The surface this nanobody covers lies on an RGS domain-containing protein from Daphnia. It takes in a stretch where a phenylalanine sits among glutamates, a neighbouring loop rich in polar and acidic residues, and helices carrying both positive and negative charges. All structures and binding outcomes described here come from computation, and none has been measured.

The target sequence is: MRILNIKSGFLRRRISESPLSTRPQPEEAQKWAESFAVLMASKYGSSLYRAFLLREFSNENLEFWLAVEEYKNSKPQKMAAKAQQIYNDFVAVQASKEVNLDSETRLITLTNVQSNNPDQHVFDRAQRRIQHMMERDSYLRFLQSELFLELVRNERCSASTS

The starting nanobody sequence is: QVQLVESGGALVQPGGSLRLSCAASGFIYRVIKTRWYRQAPGKEREWVAGIRYSYDETKYEDSVKGRFTISRDDARNTVYLQMNSLKPEDTAVYYCAKEMRRGGDPVPTYWGQGTQVTVSS

In silico complex, binder last:
Amino acid sequence: MRILNIKSGFLRRRISESPLSTRPQPEEAQKWAESFAVLMASKYGSSLYRAFLLREFSNENLEFWLAVEEYKNSKPQKMAAKAQQIYNDFVAVQASKEVNLDSETRLITLTNVQSNNPDQHVFDRAQRRIQHMMERDSYLRFLQSELFLELVRNERCSASTS
Amino acid sequence: QVQLVESGGALVQPGGSLRLSCAASGFIYRVIKTRWYRQAPGKEREWVAGIRYSYDETKYEDSVKGRFTISRDDARNTVYLQMNSLKPEDTAVYYCAKEMRRGGDPVPTYWGQGTQVTVSS
């Protein structure tokens, strides 16, 4: 019988378990249903929610929300350029990923983007509005999706039990 | 108030075609995006197709690409879903959802009541 262990590739592959986060226990995933904020505080959870929205052609609100989070953590010298890009991609009327904002919020945001020194608060009002829209619609649908329910119902059974 | 009305669902044989309509009743609204979903018995509601009104960007779920086409008629505030080469697995209640504004302000996402499509031989 030939050798059962192939030398160069046979050990387990140096693997690449998900490099960004560890798959959560069902109890941790259940907490995501407590609020949008709890979901977004989880790297695994927010990534799963993003995948859900991509499958639903509904991703622009979350991409805006995440771009604003990244913007808030940017170095000051990069903020003006990033603010302009976020505005052009998501906030401007007819932007390619236009999010659904009221005219007053859009005007306030434009004014902030055009200021001499945009700060971390440029998008705060817009981000709050878009979070609220997600909380009333796609977030609730995610909590009923197989992507989410598979984690909550049966995480520990996938490999060994029943 | 805002009402969405889906229509066009029917019983058809495999390989047949239907056109579904999603009309917003009688109001002046700016529509940002319209999406079609479907729900088969015992299954969760799933997204089927969508159109963003910016640049008329369309996208389809993989199992309907090439068979379904979404389009819009702004004069009638209506979005259509043309469904060709229908299969038994397309049997479902079809729903539309619209993201809209009134007077520059967002409104809640509105859903229609659904229209039944049945594909059977």

Residues are numbered sequentially along each chain, without an antibody numbering scheme. Each step edits the working design, meaning the best variant so far, and is compared with it. All edits are in the binder.

What happens when P108K puts a lysine in place of a CDR3 proline? Predicted affinity is much lower, and the starting sequence remains the working design. Binder Pro108 has no steady contact with the target, yet the lysine variant cannot be placed with confidence. No lost contact of the proline explains this. One possibility is that a long, positive side chain is unwelcome near target Arg136.

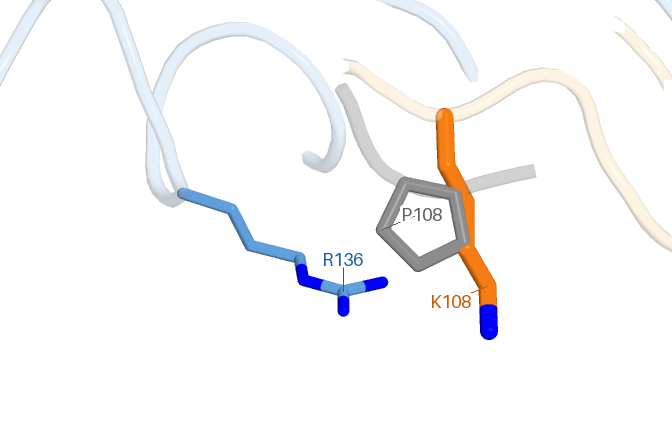
P108K is laid onto the earlier design's pose near target Arg136, with the old side chain in gray, the new one in orange and the target in blue. Each close-up shows one of several predicted models, with close polar atoms joined by dashes; a bond that most other predictions lack is treated as absent in the text.

How does the design respond to I32S in CDR1? The edit is expected to reduce affinity and is dropped. Binder Ile32 rests against target Asn100, whereas the serine variant has no reliable binding pose. Serine is small and polar, so it probably cannot supply the packing surface that the branched isoleucine offers this target loop.

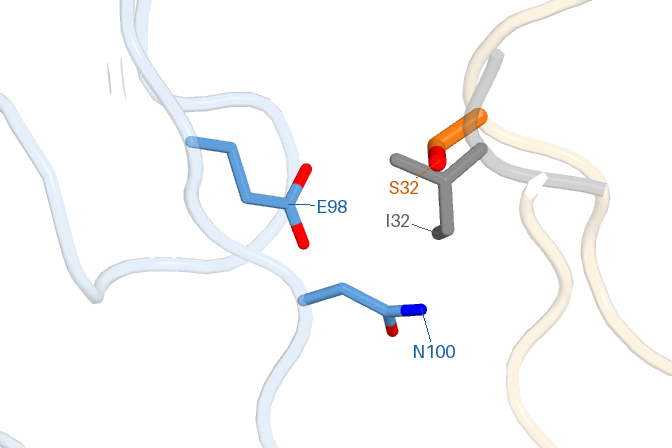
I32S is shown with target Glu98 and Asn100.

What follows from combining S54A and E57Y in CDR2 with P106L in CDR3? Predicted affinity is higher, and all three edits enter the working design. Binder Ser54 hydrogen-bonds to the backbone of target Ala95, while Ala54 packs against target Gln94. At binder position 57, both glutamate and tyrosine lie against target Phe57, though an aromatic ring is plausibly the better partner. Binder Pro106 touches target Asn100, Leu101 and Asp102, while Leu106 meets target Arg129 and His132.

The pose also shifts. Binder Thr109 gains a hydrogen bond to target Asp137, and binder Trp111 settles against target Arg141. The hydrogen bonds from binder Arg101 to target Asn100 and from binder Gly104 to target Ser103 disappear, as does a possible repulsion between binder Asp105 and target Asp102. With so much changing together, no single edit can take the credit.

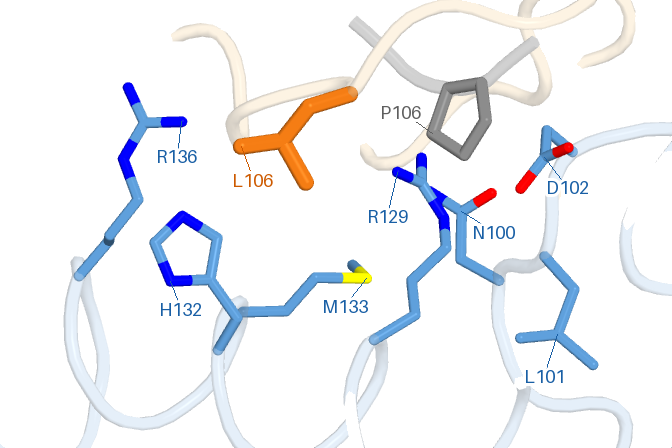
P106L is shown with target Asn100, Leu101, Asp102, Arg129, His132, Met133 and Arg136.

Suppose I32K in CDR1, T58V in CDR2 and D105Q in CDR3 are made together: what is the result? The set is expected to reduce affinity sharply and is not kept. Beforehand, binder Ile32 packs against target Asn100, binder Thr58 has no lasting contact, and binder Asp105 only grazes target Asp102. Afterwards there is no trustworthy pose. The loss of Ile32 is a reasonable suspect given the I32S result, but this step does not separate the edits.

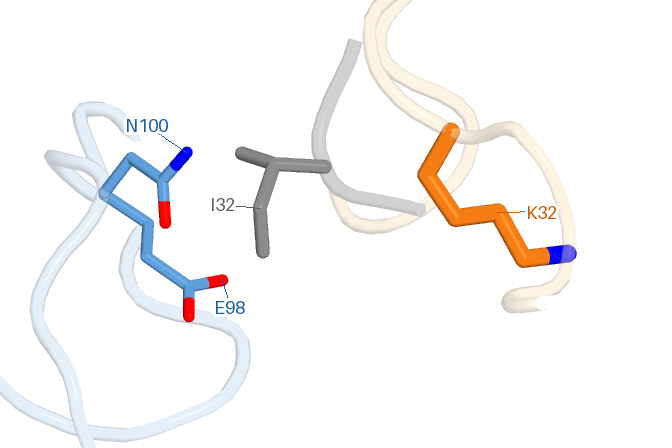
I32K is laid onto the earlier design's pose beside target Glu98 and Asn100.

What does reversing a CDR3 charge with E99R do? Predicted affinity falls far below that of the working design, so Glu99 stays. This binder glutamate sits close to target Glu60, and arginine might seem a way to turn repulsion into a salt bridge. Instead, the variant has no convincing placement. Arginine may be too bulky here, or the glutamate may have a polar role that outweighs the nearby like charge.

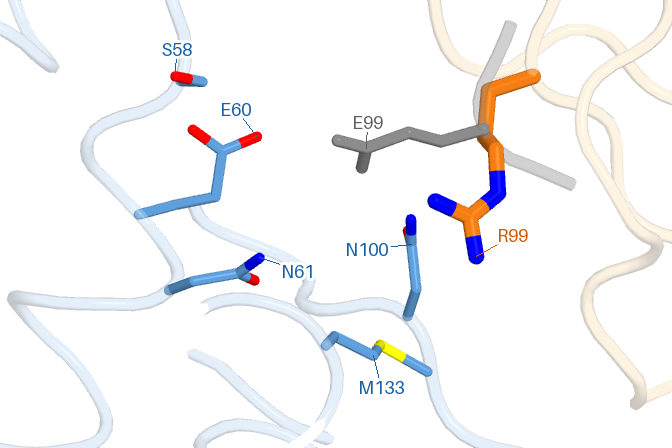
E99R is shown with target Ser58, Glu60, Asn61, Asn100 and Met133.

How does R30S in CDR1 fare alongside Y55K and Y57R in CDR2? Predicted affinity is much lower, and the working design is unchanged. Binder Arg30 only brushes target Val93 and Gln94 at this stage, while binder Tyr55 lies against target Ser96 and binder Tyr57 against target Phe57. The variant's pose is too uncertain to assign new contacts. Trading aromatic rings for flexible, charged chains may undo the CDR2 packing, although R30S could also contribute.

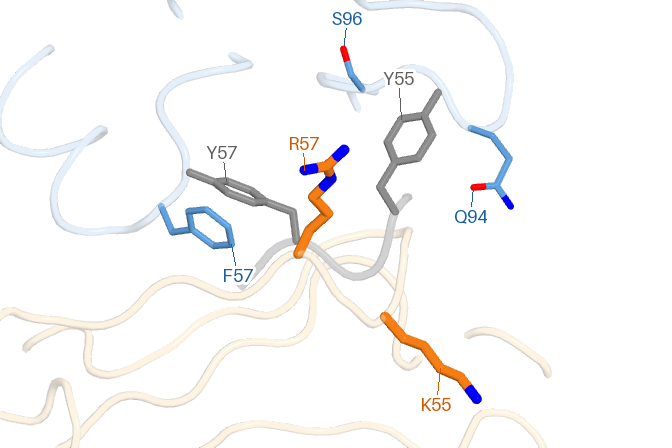
Y57R and Y55K are laid onto the earlier design's pose with target Phe57, Gln94 and Ser96.

What is the effect of R101T in CDR3? It is expected to enhance affinity and is carried forward. Binder Arg101 forms a salt bridge with target Glu98 and touches target Leu101, but it also lies near the positive target Arg106. Thr101 instead hydrogen-bonds to target Asn100 and to the backbone of target Leu101. Elsewhere, a like-charge approach between binder Glu44 and target Glu146 goes away. A short, neutral hydrogen-bonding group seems to suit this loop better than a long cation that meets both attraction and repulsion.

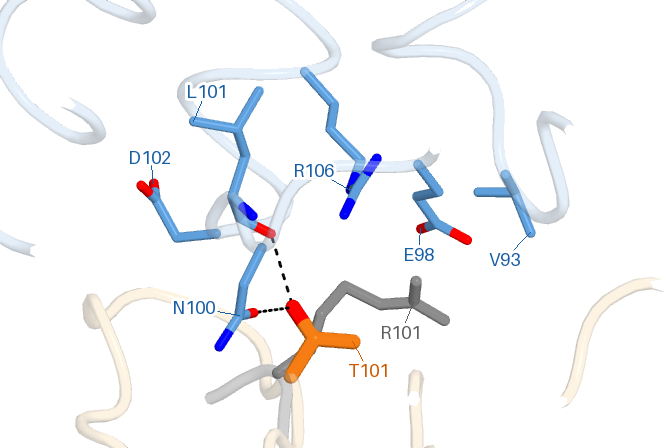
R101T is shown with target Val93, Glu98, Asn100, Leu101, Asp102 and Arg106.

What if E99Q replaces the CDR3 glutamate with its neutral amide? Predicted affinity is lower, and the edit is set aside. Binder Gln99 packs against target Asn100 and no longer brings a negative charge near target Glu60, while binder Glu44 gains contact with target Ser145. These changes do not explain the loss. Taken with E99R, the result suggests that the carboxylate itself is useful, since even a replacement of similar size falls short.

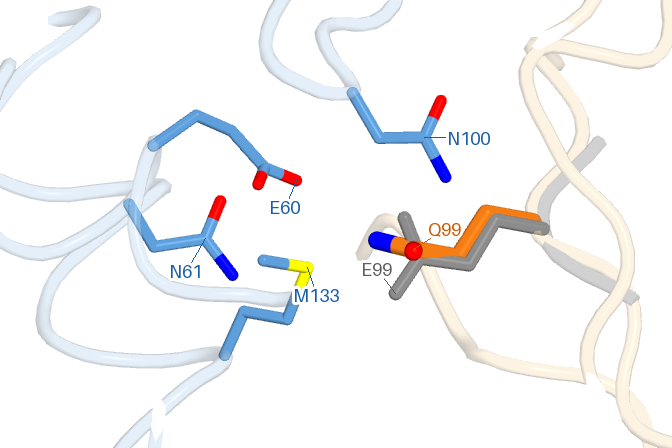
E99Q is shown with target Glu60, Asn61, Asn100 and Met133.

Where does T109R, near the end of CDR3, leave the design? It is expected to reduce affinity, so Thr109 is retained. The binder threonine makes only glancing contact with target Asp137. Arginine forms a salt bridge with that aspartate but also approaches target Arg141. Meanwhile, binder Tyr37 loses its packing against target Glu56, and binder Thr101 loses its hydrogen bond to target Asn100. The new ion pair apparently does not repay the repulsion and the lost contacts.

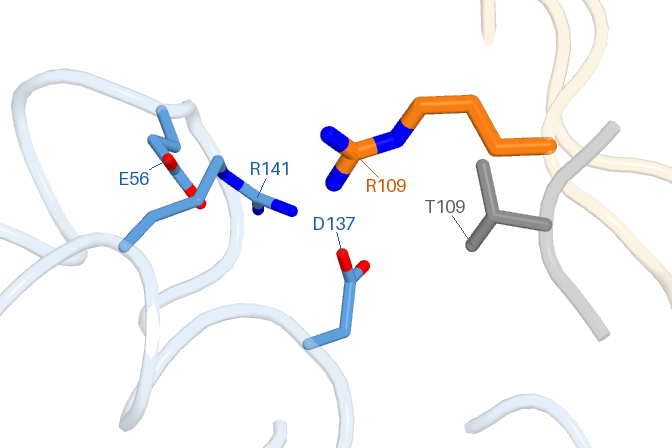
T109R is shown with target Glu56, Asp137 and Arg141.

What comes of making T101R, R102L and L106E together in CDR3? Predicted affinity is lower, and none of them is adopted. Binder Arg101 regains the salt bridge to target Glu98 and still bonds to the backbone of target Leu101, but it lacks threonine's bond to target Asn100 and again approaches target Arg106. Binder position 102 touches the target only lightly as either arginine or leucine. Binder Leu106 packs against target Arg129, whereas Glu106 finds no steady partner.

Packing is also lost between binder Ile32 and target Glu98 and between binder Ala54 and target Gln94, although binder Arg30 is no longer close to target Arg106. Undoing R101T probably contributes to the decline, but its share is unknown.

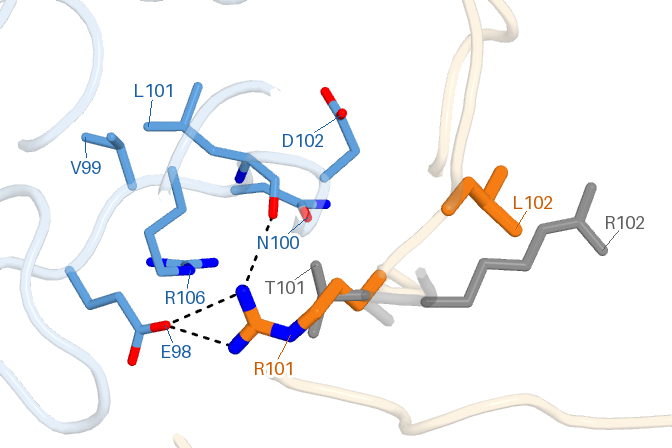
T101R and R102L are shown with target Glu98, Val99, Asn100, Leu101, Asp102 and Arg106.

How do R30D and I32R in CDR1 perform with T101Q in CDR3? Together they are expected to reduce affinity greatly, and the working design stands. In that design, binder Arg30 touches target Val93 and pairs with target Glu98, binder Ile32 packs against target Glu98 and Asn100, and binder Thr101 bonds to target Asn100 and Leu101. All the edits therefore face the same target loop, and the variant has no dependable pose. An aspartate may repel target Glu98 and the longer side chains may crowd the loop, but these effects cannot be told apart.

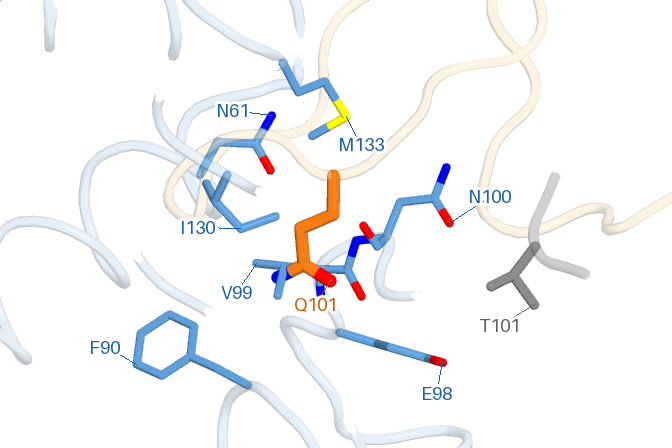
T101Q is laid onto the earlier design's pose among target residues including Asn61, Phe90, Val99, Asn100 and Met133.

What happens with K33D and R35Y in CDR1 plus R52E in CDR2? Predicted affinity drops steeply, and the edits are discarded. Binder Lys33 and Arg52 both form salt bridges with target Glu60. Binder Lys33 and Arg35 hydrogen-bond to target Ser58 and the nearby backbone, and both binder arginines lie against target Phe57. The variant cannot be positioned reliably. Turning the partners of target Glu60 into acids likely replaces attraction with repulsion, though the part played by each edit is unresolved.

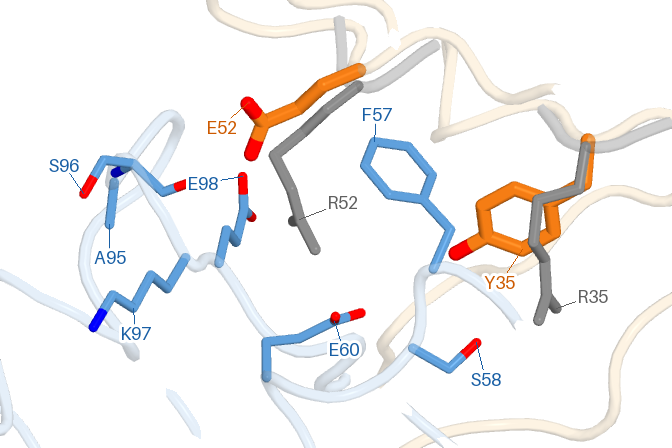
R52E and R35Y are laid onto the earlier design's pose near target residues including Phe57, Ser58, Glu60 and Glu98.

What does P108S do in CDR3? Predicted affinity is much higher, and Ser108 joins the working design. Where the proline has no steady contact, the backbone of binder Ser108 hydrogen-bonds to target Asn100. Binder Tyr29 gains packing against target Asp102 and Ser103, as does binder Ile32 against target Val99. In exchange, binder Trp47 leaves target Arg55, and binder Thr101 loses its bond to the backbone of target Leu101.

Replacing proline frees a backbone NH and loosens the chain, which may let CDR3 settle against the target loop. Lysine offers the same freedom and fares badly, so serine's small size or lack of charge probably matters too.

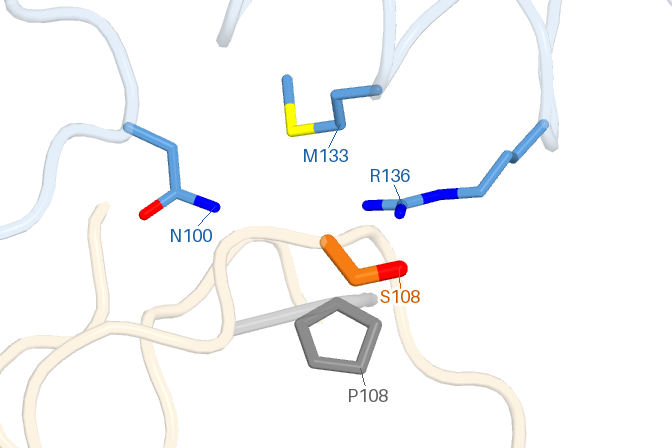
P108S is shown with target Asn100, Met133 and Arg136.

How does R30S in CDR1 behave on its own? The edit is expected to reduce affinity, so Arg30 stays. This binder arginine packs against target Val93 and forms a salt bridge with target Glu98, despite lying near target Arg106. Serine exchanges these contacts for a hydrogen bond to target Asn100. Binder Lys33 gains a bond to target Ser58, but binder Tyr29 loses its packing against target Asp102 and Ser103, and binder Thr101 loses its backbone bond to target Asn100. Arginine's reach and charge appear to be worth the nearby repulsion.

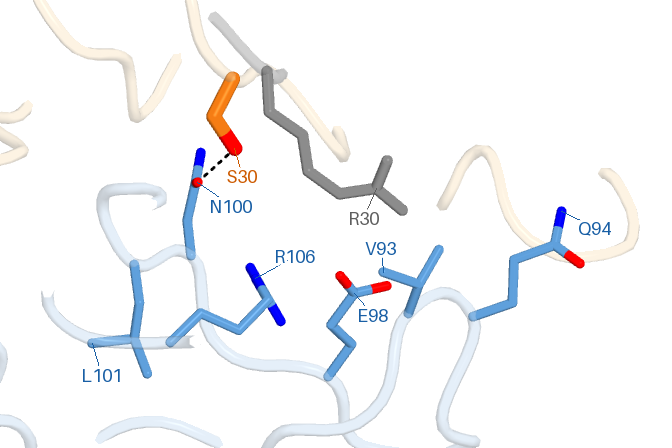
R30S is shown with target Val93, Gln94, Glu98, Asn100, Leu101 and Arg106.

What is the effect of R35H in CDR1? Predicted affinity is about the same, and the working design keeps Arg35. This binder arginine bonds to both the backbone and the carboxylate of target Glu56 and rests on target Phe57, but it also sits near target Arg141. Histidine keeps only the packing against target Phe57. New hydrogen bonds link binder Lys33 to target Ser58 and binder Tyr37 to target Arg141. These gains and the eased repulsion plausibly offset the lost bonds.

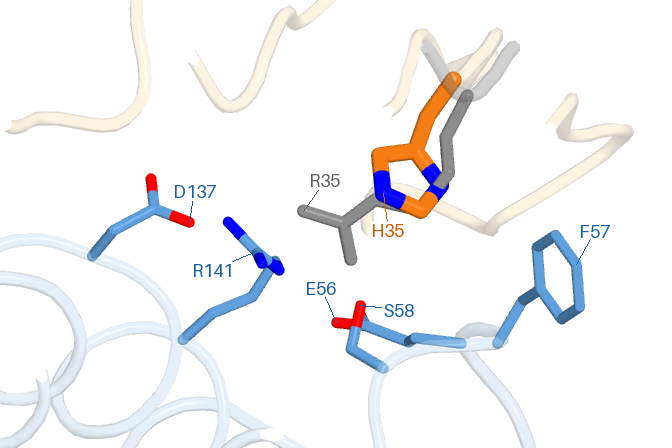
R35H is shown with target Glu56, Phe57, Ser58, Asp137 and Arg141.

The best design overall carries S54A, E57Y, R101T, P106L and P108S. Its predicted affinity is much higher than that of the start, and its interface is modelled with confidence.

Its sequence is: QVQLVESGGALVQPGGSLRLSCAASGFIYRVIKTRWYRQAPGKEREWVAGIRYAYDYTKYEDSVKGRFTISRDDARNTVYLQMNSLKPEDTAVYYCAKEMTRGGDLVSTYWGQGTQVTVSS

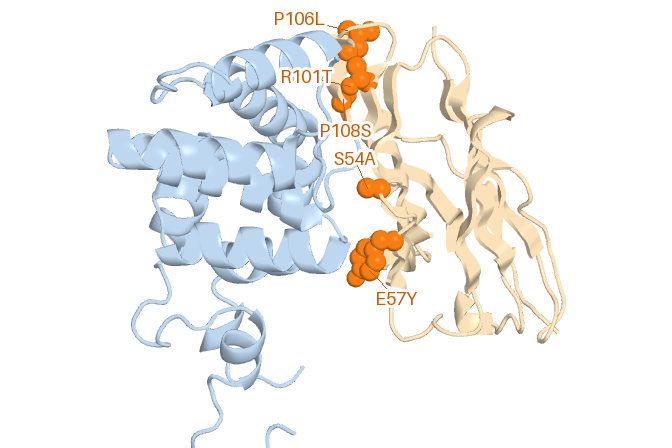
The whole final complex is shown with the target in pale blue, the binder in pale orange and the side chains that differ from the start as orange spheres.

The predictions favor a binder that holds both the acidic patch around target Phe57 and the loop around target Asn100. At the patch, the positive binder residues Lys33 and Arg52 pair with target Glu60, and the aromatic binder residues Tyr37, Trp47 and Tyr57 cover target Glu56 and Phe57. Binder position 35 accepts either arginine or histidine. At the loop, the favored binder has arginine at 30 to reach target Glu98, a branched hydrophobic side chain at 32, and small polar residues at 101 and 108 that bond to target Asn100.

Glutamate is preferred at binder position 99, where it hydrogen-bonds to target Ser58 and Asn61 in the best design. The uncharged binder residues Thr109 and Trp111 cover the mixed charges of target Asp137 and Arg141. Binder Ala54, Tyr57 and Leu106 are supported only as a group. The predictions argue against long, positive side chains at binder positions 99, 101, 108 and 109 and, on the evidence of combined edits, against acids at 33 and 52 or the loss of the CDR2 tyrosines. Because opposite charges lie close together on this target, a possible salt bridge has to be weighed against the neighbouring charges and the contacts it would displace.